The target was a methyltransferase from Campylobacterota.

Target sequence: MTFWGSIEGAILSVAKLPFRINYMKEEKKPKLMRNMLTKESYKMATYEDATAEIIEHFGYDAFSQPKPVELIKTLLQSVTYAKKDALVLDFFAGSGTTAEAVMKLNLEDRGERSYILIQSNEEIKRGSSAYLNGYRTIYDIMRERVKLSHKKYRNGSFKELKIVTSE

Starting minibinder: RRRRFVAEVSDDADDDLGRLVARVIESFIEVERDRRRGSPDVDEAMRRFREALAAVAAYARRHHENVIVRLEGGSPGDIIEEFAYD

Predicted starting complex, target first:
């Protein structure tokens, strides 16, 4: 996940090309590296940790290449420490890690951040574990992860919107 | 040619939220298209995007709501490729 930064009280997440490389590559050293947290200092997570988080929620590896909660939480903390009611907008939500990170960060610092996660209605692979367990789209996986996260943290609720092209 | 997005809501109370989110998606796509093409219009597209973001952020502060959005018609990246190529 790549953040565009804070604009008008909103935090953007753009993880797909062409934005991904431009956001992370520009001036990535040394200031960016100094602001990146180590596992010792800020509990930076690995991708193995992200897979374990999915398995904790679903009981199996329902989503490939999830983003780790602690990584996203650390990034959100670094850009919202002075505005704890920021809106976090994620155009490429995937498994919904950003929602869980927002919930966890709000609990830690008594924040009131909200999120808007956007996910395409992309069909999942027929042979995948998620398909065999009844899911049909990436959105369905994300929605369940978000529901389970709100249950886990006993914190808040969410609305669902469906957005289509009108052309 | 500009692609439009519409929220399909079951509750009239969500009409305003749906319109605001649709505007954010539309304006984001316009910024990406203009930036990718090197268009001089990118600054105006970015201004409209900032305005859309400010509106949805103001709504989020007033209502303290979390939202998940099912986007029909592909991912934002796929949509950007479609418009930029055309």
């Amino acid at each position: 996940m790549t953040f565009w930064g804070s604009i008008e009280g909103a935090i953007l997440s753009v993880a797909k090309l062409p934005f991904r490389i431009n956001y992370m590559k520009e001036e990535k050293k040394p200031k960016l590296m100094r602001n990146m947290l180590t596992k010792e200092s800020y509990k930076m997570a690995t991708y193995e940790d992200a897979t374990a988080e999915i398995i904790e929620h679903f009981g199996y590896d329902a989503f490939s290449q999830p983003k780790p909660v602690e990584l996203i939480k650390t990034l959100l903390q670094s850009v919202t420490y002075a505005k704890k009611d920021a809106l976090v907008l994620d155009f490429f939500a995937g498994s919904g890690t950003t929602a869980e990170a927002v919930m966890k960060l709000n609990l830690e610092d008594r924040g009131e951040r909200s999120y808007i996660l956007i996910q395409s209605n992309e069909e999942i692979k027929r042979g995948s574990s998620a398909y065999l367990n009844g899911y049909r789209t990436i959105y369905d996986i994300m929605r369940e992860r978000v529901k389970l996260s709100h249950k886990k943290y006993r914190n808040g609720s969410f609305k669902e919107l469906k957005i289509v092209t009108s052309e | 040619r500009r692609r439009r997005f519409v929220a399909e809501v079951s509750d009239d109370a969500d009409d305003d939220l749906g319109r605001l989110v649709a505007r954010v998606i539309e304006s984001f796509i316009e910024v990406e298209r203009d930036r990718r093409r090197g268009s001089p219009d990118v600054d105006e597209a970015m201004r409209r995007f900032r305005e859309a973001l400010a509106a949805v952020a103001a709504y989020a502060r007033r209502h303290h709501e979390n939202v998940i959005v099912r986007l029909e018609g592909g991912s934002p990246g796929d949509i950007i490729e479609e418009f930029a190529y055309d």

All structures were modelled and all effects on binding predicted from them, with nothing measured.

The first design changed binder Val6 to Arg, Leu53 to Phe and Ala57 to Thr. On the target, Val6 had touched Val164 and Ser166, Leu53 Ile7 and Leu12, and Ala57 Leu87. Predicted affinity was higher, and this became the working design. From the second helix, Phe53 reached target Ile11, Leu87 and Leu89, perhaps covering that hydrophobic patch better, though Arg6 also added packing with target Val164.

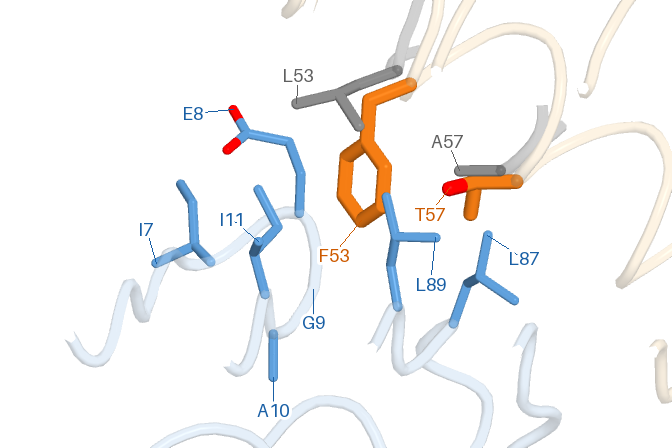
Leu53 to Phe and Ala57 to Thr near target Leu87 and Leu89, with old side chains gray, new ones orange and target residues blue. In every panel, a dashed line is a polar contact in that particular model; the text goes by what most predictions agree on, which may be fewer bonds.

Next came Phe49 to Trp, Phe53 to Pro and Glu72 to Ser. Both rings had touched target Ile11, and Glu72 had hydrogen-bonded to target Asn121. The predicted effect was negative. That bond disappeared, Trp49 found no steady partner, and Pro53 gave up the hydrophobic patch, possibly distorting its helix too.

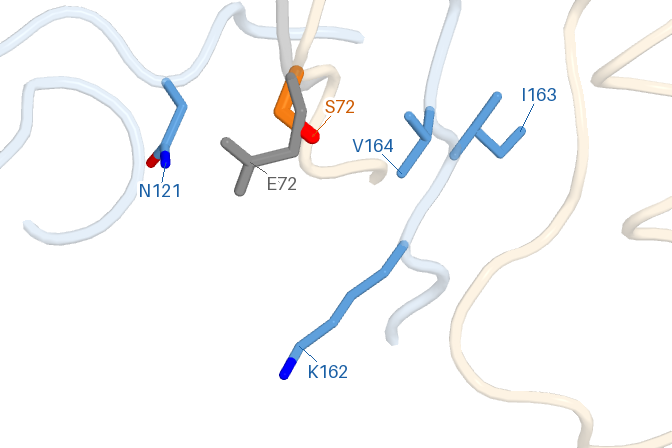
Glu72 to Ser beside target Asn121 and Lys162.

Val24 to Ala, Phe28 to Pro and Glu65 to Pro replaced residues touching, respectively, target Leu89, an aromatic cluster (Trp4, Phe91, Phe92) and Lys159. The result was a predicted loss. Pro65 gained a backbone bond to target Ser114, but Ala24 and Pro28 made little contact, which probably loosened the first helix's hold.

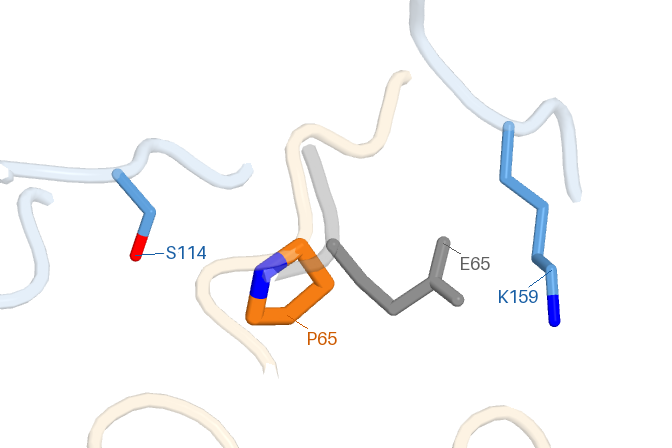
Glu65 to Pro with target Ser114 and Lys159.

Glu8 to Gly, Phe28 to Glu and Glu72 to Asn altered the binder's partners for target Lys162, the aromatic cluster and Asn121. Predicted affinity was lower. The binder shifted, and although Asn72 kept its hydrogen bond, Gly8 lost strand pairing and Glu28 retained only target Phe91, either a plausible cause.

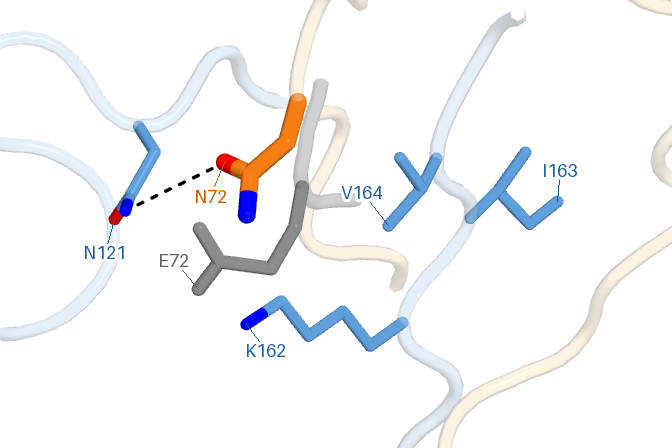
Glu72 to Asn near target Asn121 and Val164.

The fifth design combined Glu65 to Asp, Glu72 to Gln and Gly77 to Tyr. The glutamates had engaged target Lys159 and Asn121, while the glycine grazed target Phe92. This was predicted to be damaging. Asp65 preserved a salt bridge and Tyr77 met Phe92, but the binder's first strand slipped in register, perhaps outweighing both.

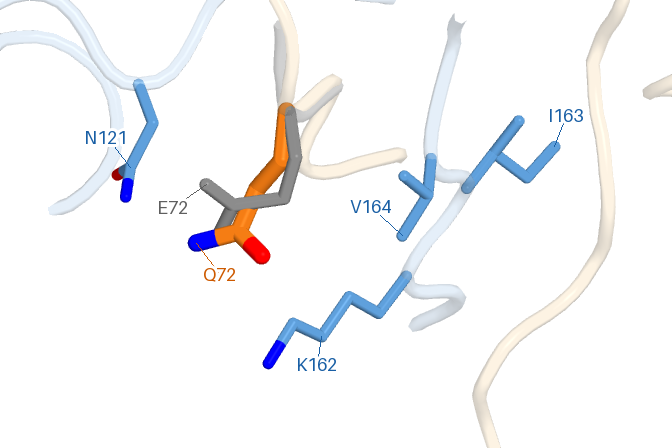
Glu72 to Gln alongside target Asn121 and Lys162.

Ala7 to Phe and Ala22 to Trp enlarged residues that skimmed target Ile163, while Phe28 to Tyr added a hydroxyl at the aromatic cluster. Predicted affinity fell below the working design's. Both enlarged residues reached Ile163, but Tyr28 held only target Phe91, suggesting the hydroxyl fitted poorly.

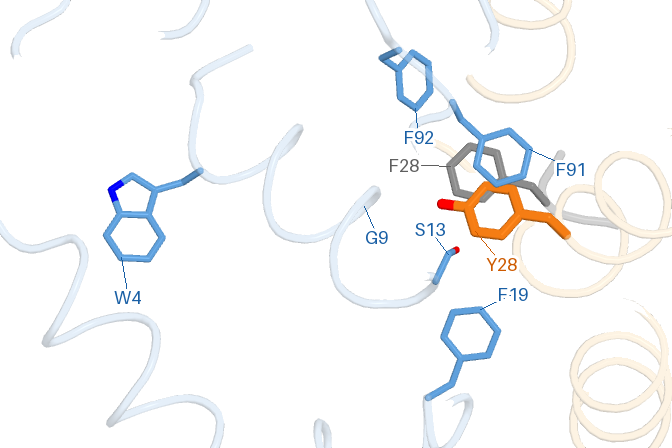
Phe28 to Tyr with target Trp4, Phe91 and Phe92.

Then came Ala22 to Glu, Phe28 to Leu and Glu65 to Asp, at positions facing target Ile163, the cluster and Lys159. A predicted loss followed. Contacts at Glu22 and Asp65 were unchanged, but Leu28 kept just target Phe91, so hydrophobicity alone may not replace the ring.

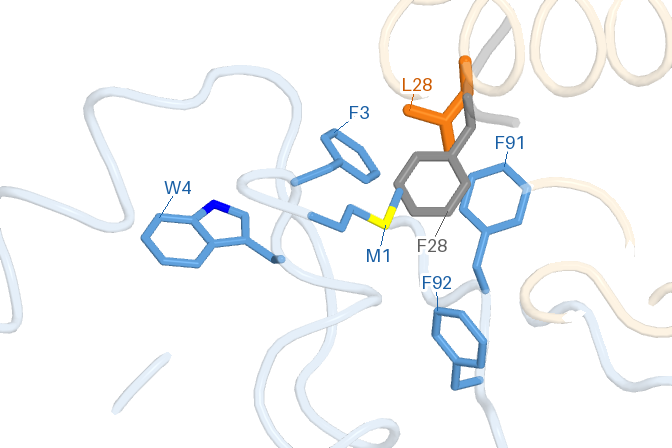
Phe28 to Leu near target Trp4, Phe91 and Phe92.

Ala7 to Glu and Phe28 to Gln revisited those sites, joined by Arg70 to Leu, whose arginine had lain against target Asn121, Tyr139 and Lys162. The combination had a negative predicted effect. Leu70 maintained those contacts, making Gln28's separation from target Trp4 and Phe92 a likelier explanation.

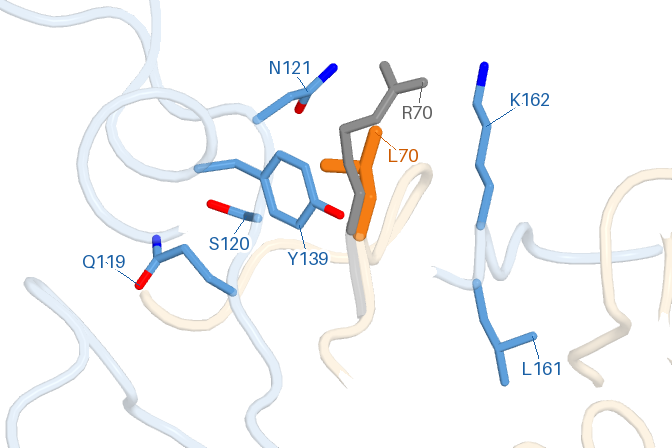
Arg70 to Leu beside target Asn121, Tyr139 and Lys162.

In the binder's second strand, Asn66 to Ala, Arg70 to Asn and Leu71 to Val shortened residues contacting target Tyr115, Asn121 and Ile118, respectively. Predicted affinity dropped. Ala66 lost side-chain hydrogen bonds to the target backbone, Asn70 packed less, and Val71 left target Ile118 and Ile163. Their backbone pairing survived, suggesting that side chains mattered too.

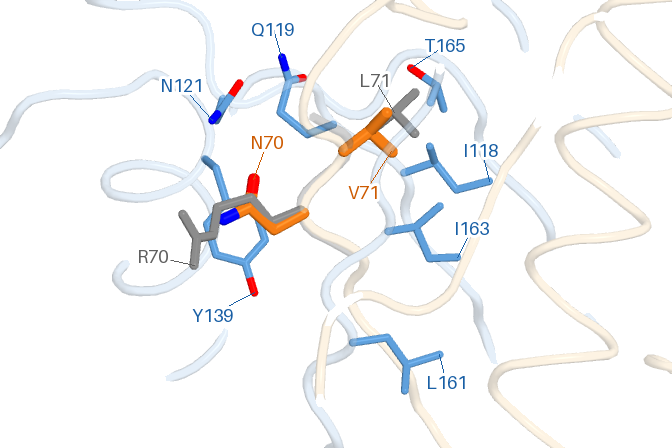
Arg70 to Asn and Leu71 to Val with target Ile118, Tyr139 and Ile163.

The tenth design carried Asp14 to Glu, Val69 to Pro and Gly73 to Ile. Asp14 had formed a salt bridge with target Lys159, Val69 had paired with target Leu117 and Gln119, and Gly73 had brushed target Thr165. The predicted loss was large. The bridge and the pairing both vanished; proline lacks an amide hydrogen and probably disrupted the strand.

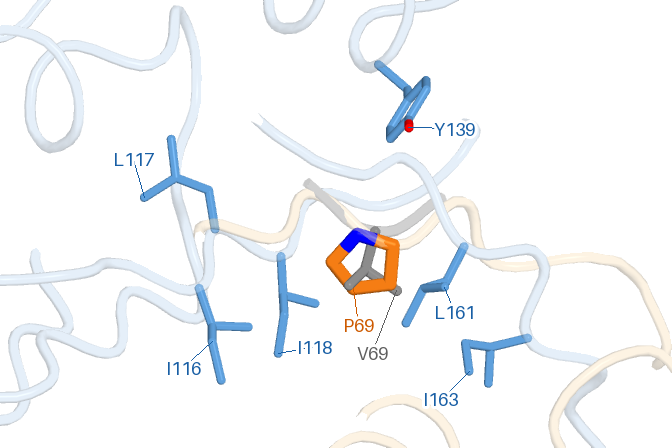
Val69 to Pro near target Ile116, Leu117 and Ile118.

Ala7 to Gly and Glu65 to Lys, near target Ile163 and Lys159, accompanied Ile68 to Tyr. The isoleucine had nestled among target Leu117, Tyr139, Met142, Val146 and Phe158. Predicted affinity was far lower. Tyr68 traded target Leu117 for Tyr115, perhaps from crowding, while Lys65 brought a like charge beside Lys159.

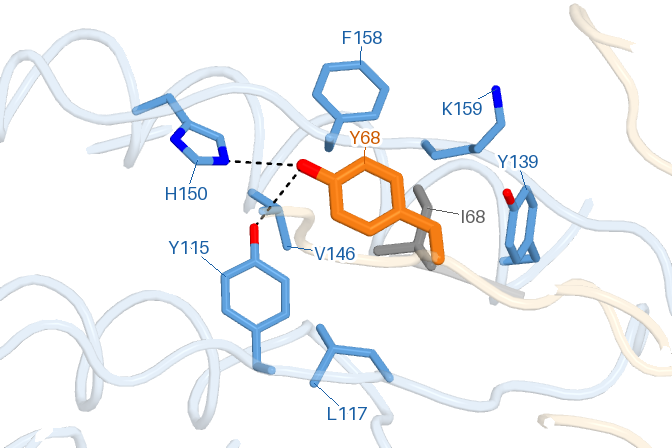
Ile68 to Tyr among target Tyr115, Leu117, Val146 and Phe158.

Ala7 to Asp and Gly18 to Ser changed residues in faint contact with target Ile163, and Phe53 to Trp enlarged the ring on the hydrophobic patch. Together they were predicted to be damaging. Trp53 still reached target Leu87 and Leu89, but the binder moved and lost backbone bonds near its N-terminus, possibly to accommodate the bulk.

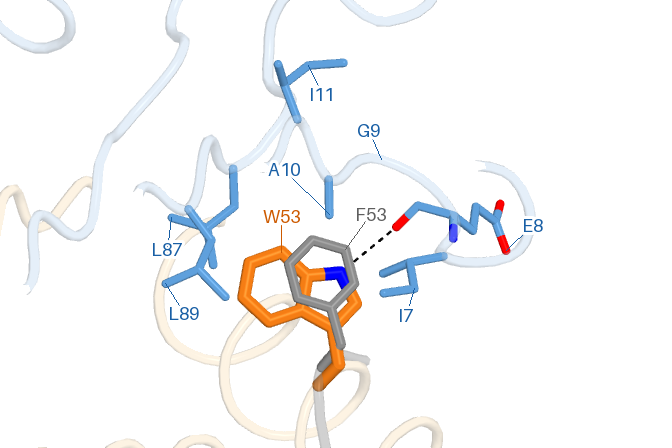
Phe53 to Trp with target Ile7, Leu87 and Leu89.

Val24 to Tyr, Phe28 to Val and Asn66 to Ser replaced partners of target Leu89, the cluster, and the Tyr115 and Ser157 backbones. The predicted effect was negative. Tyr24 gained a hydrogen bond to target Ser6, but in a shifted pose Val28 lost target Phe92 and Ser66 lost Ser157, perhaps because both were too short.

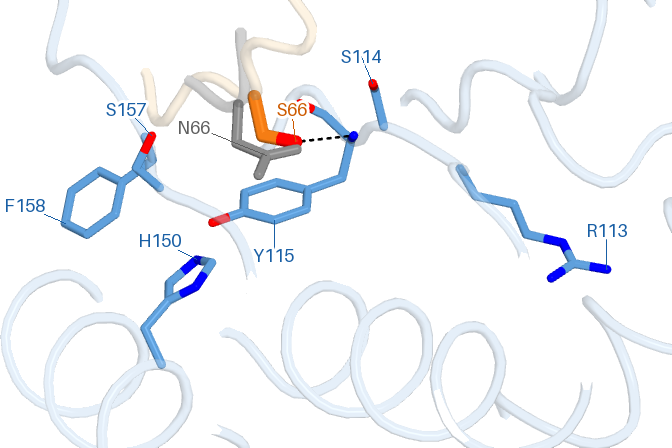
Asn66 to Ser near target Tyr115, Ser157 and Phe158.

Phe53 to Lys, Val67 to Arg and Val69 to Asn substituted residues resting against target Leu87, Ile116 and Ile118, respectively. This was predicted to be severely damaging. The binder could not be placed reliably, leaving its contacts unknown; burying charged and polar groups there was presumably costly.

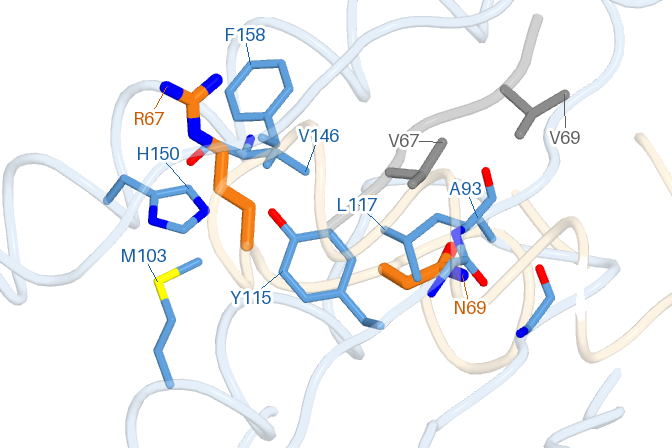
Val67 to Arg and Val69 to Asn, overlaid on the working design's pose, near target Tyr115, Ile116 and Leu117.

Arg3 to Ser and Phe5 to Asp changed neighbours of target Thr165, while Phe49 to Tyr changed a neighbour of target Trp4 and Ile11. Predicted affinity was lower. Tyr49 hydrogen-bonded to target Ser6, but Ser3 and Asp5 disengaged and adjacent backbone bonds broke, suggesting a frayed first strand.

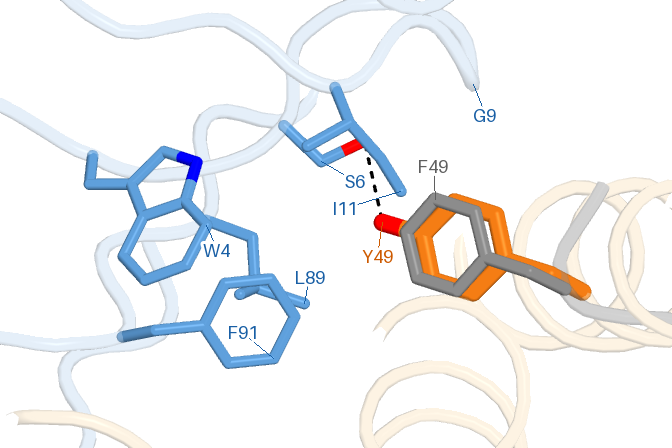
Phe49 to Tyr with target Ser6, Ile11 and Phe91.

Another design combined Glu65 to Val, Val67 to Ala and Gly73 to Pro. Glu65 had bridged to target Lys159, Val67 had touched target Ile116 and Leu161, and Gly73 had grazed target Thr165. The mutations were predicted to be advantageous and entered the working design. Val65 made a backbone bond to target Ser114, Ala67 kept its strand pairing, and Pro73 met target Asn121. Better-seated loops may have helped, though no mutation was tested alone.

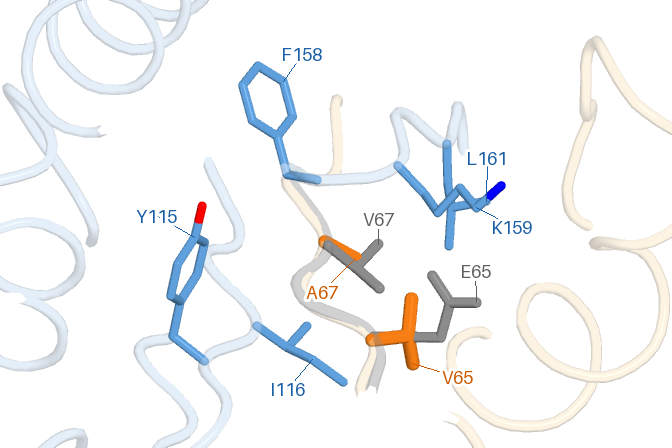
Val67 to Ala and Glu65 to Val near target Ile116, Lys159 and Leu161.

On that background came Arg6 to Met, Phe53 to Val and Ala84 to Val, at contacts with target Val164, the Leu87 patch and Phe92. They brought a predicted loss. Val84 kept its partner, but the binder shifted, Met6 lost side-chain packing and Val53 missed Leu87, probably lacking the ring's reach.

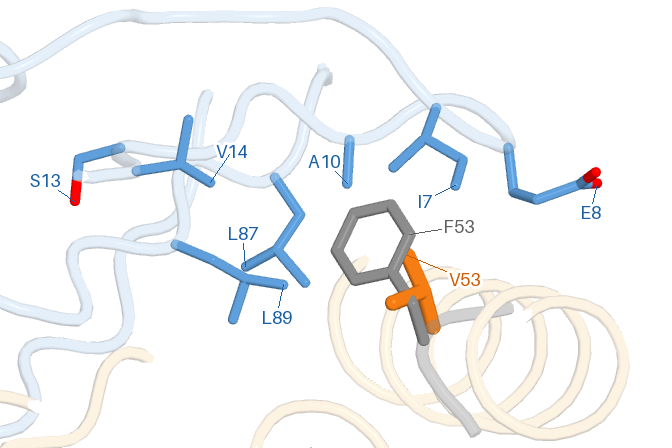
Phe53 to Val with target Ile7, Leu87 and Leu89.

Binder Glu8 to Gln, Arg61 to Asp and Val69 to Ala altered contacts with target Lys162, Asp85, and the Ile118, Leu161 and Ile163 surface. Predicted affinity declined. Gln8 preserved its contacts, whereas Asp61 bridged to target Lys83 but faced Asp85's like charge. Ala69 kept only backbone bonds, likely leaving a hydrophobic gap.

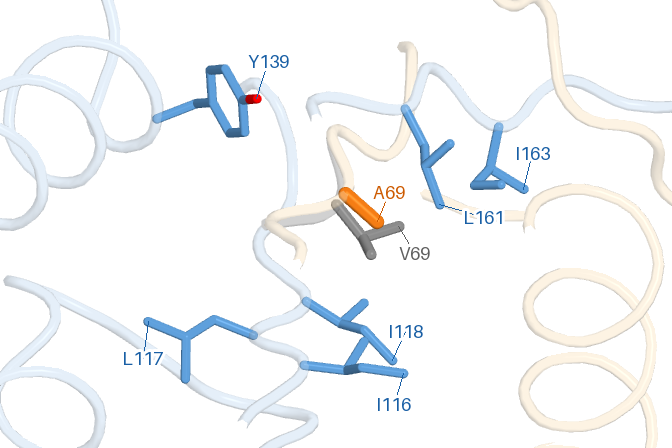
Val69 to Ala beside target Ile118, Leu161 and Ile163.

The best design overall was the sixteenth, with far higher predicted affinity than the start and a confidently modelled interface. It carried Val6 to Arg, Leu53 to Phe, Ala57 to Thr, Glu65 to Val, Val67 to Ala and Gly73 to Pro.

Final sequence: RRRRFRAEVSDDADDDLGRLVARVIESFIEVERDRRRGSPDVDEAMRRFREAFAAVTAYARRHHVNAIVRLEPGSPGDIIEEFAYD

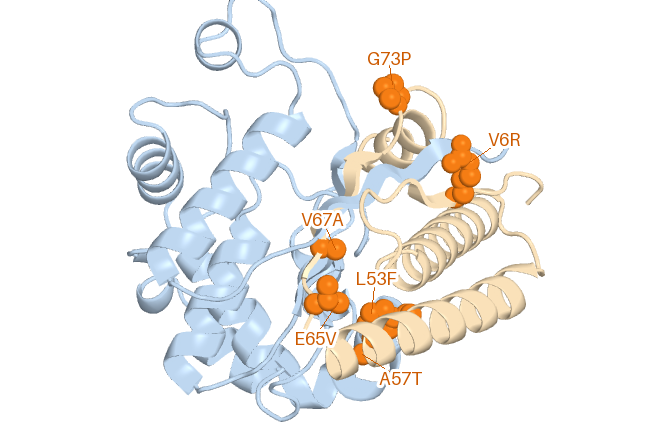
The final complex, with the target pale blue, the binder pale orange and mutated side chains as orange spheres.

The predictions favored a binder strand, residues 66 to 71, paired between target segments 115 to 121 and 159 to 163. Its preferred side chains were a hydrogen-bonding Asn66 and aliphatic Ile68, Val69 and Leu71, with alanine sufficient at 67 and Val65 and Pro73 in the flanking loops. They also favored binder Phe5, Arg6 and Glu8 along the target's C-terminal strand, Phe28 against target Phe91 and Phe92, and Phe53 over target Leu87 and Leu89.

Because mutations came in groups, these individual preferences remained inferences. The predictions argued against proline within the contacting strand or helices, charge on hydrophobic surfaces, a bulky ring at binder position 68, and replacing the phenylalanines at 28 and 53, even with other aromatics.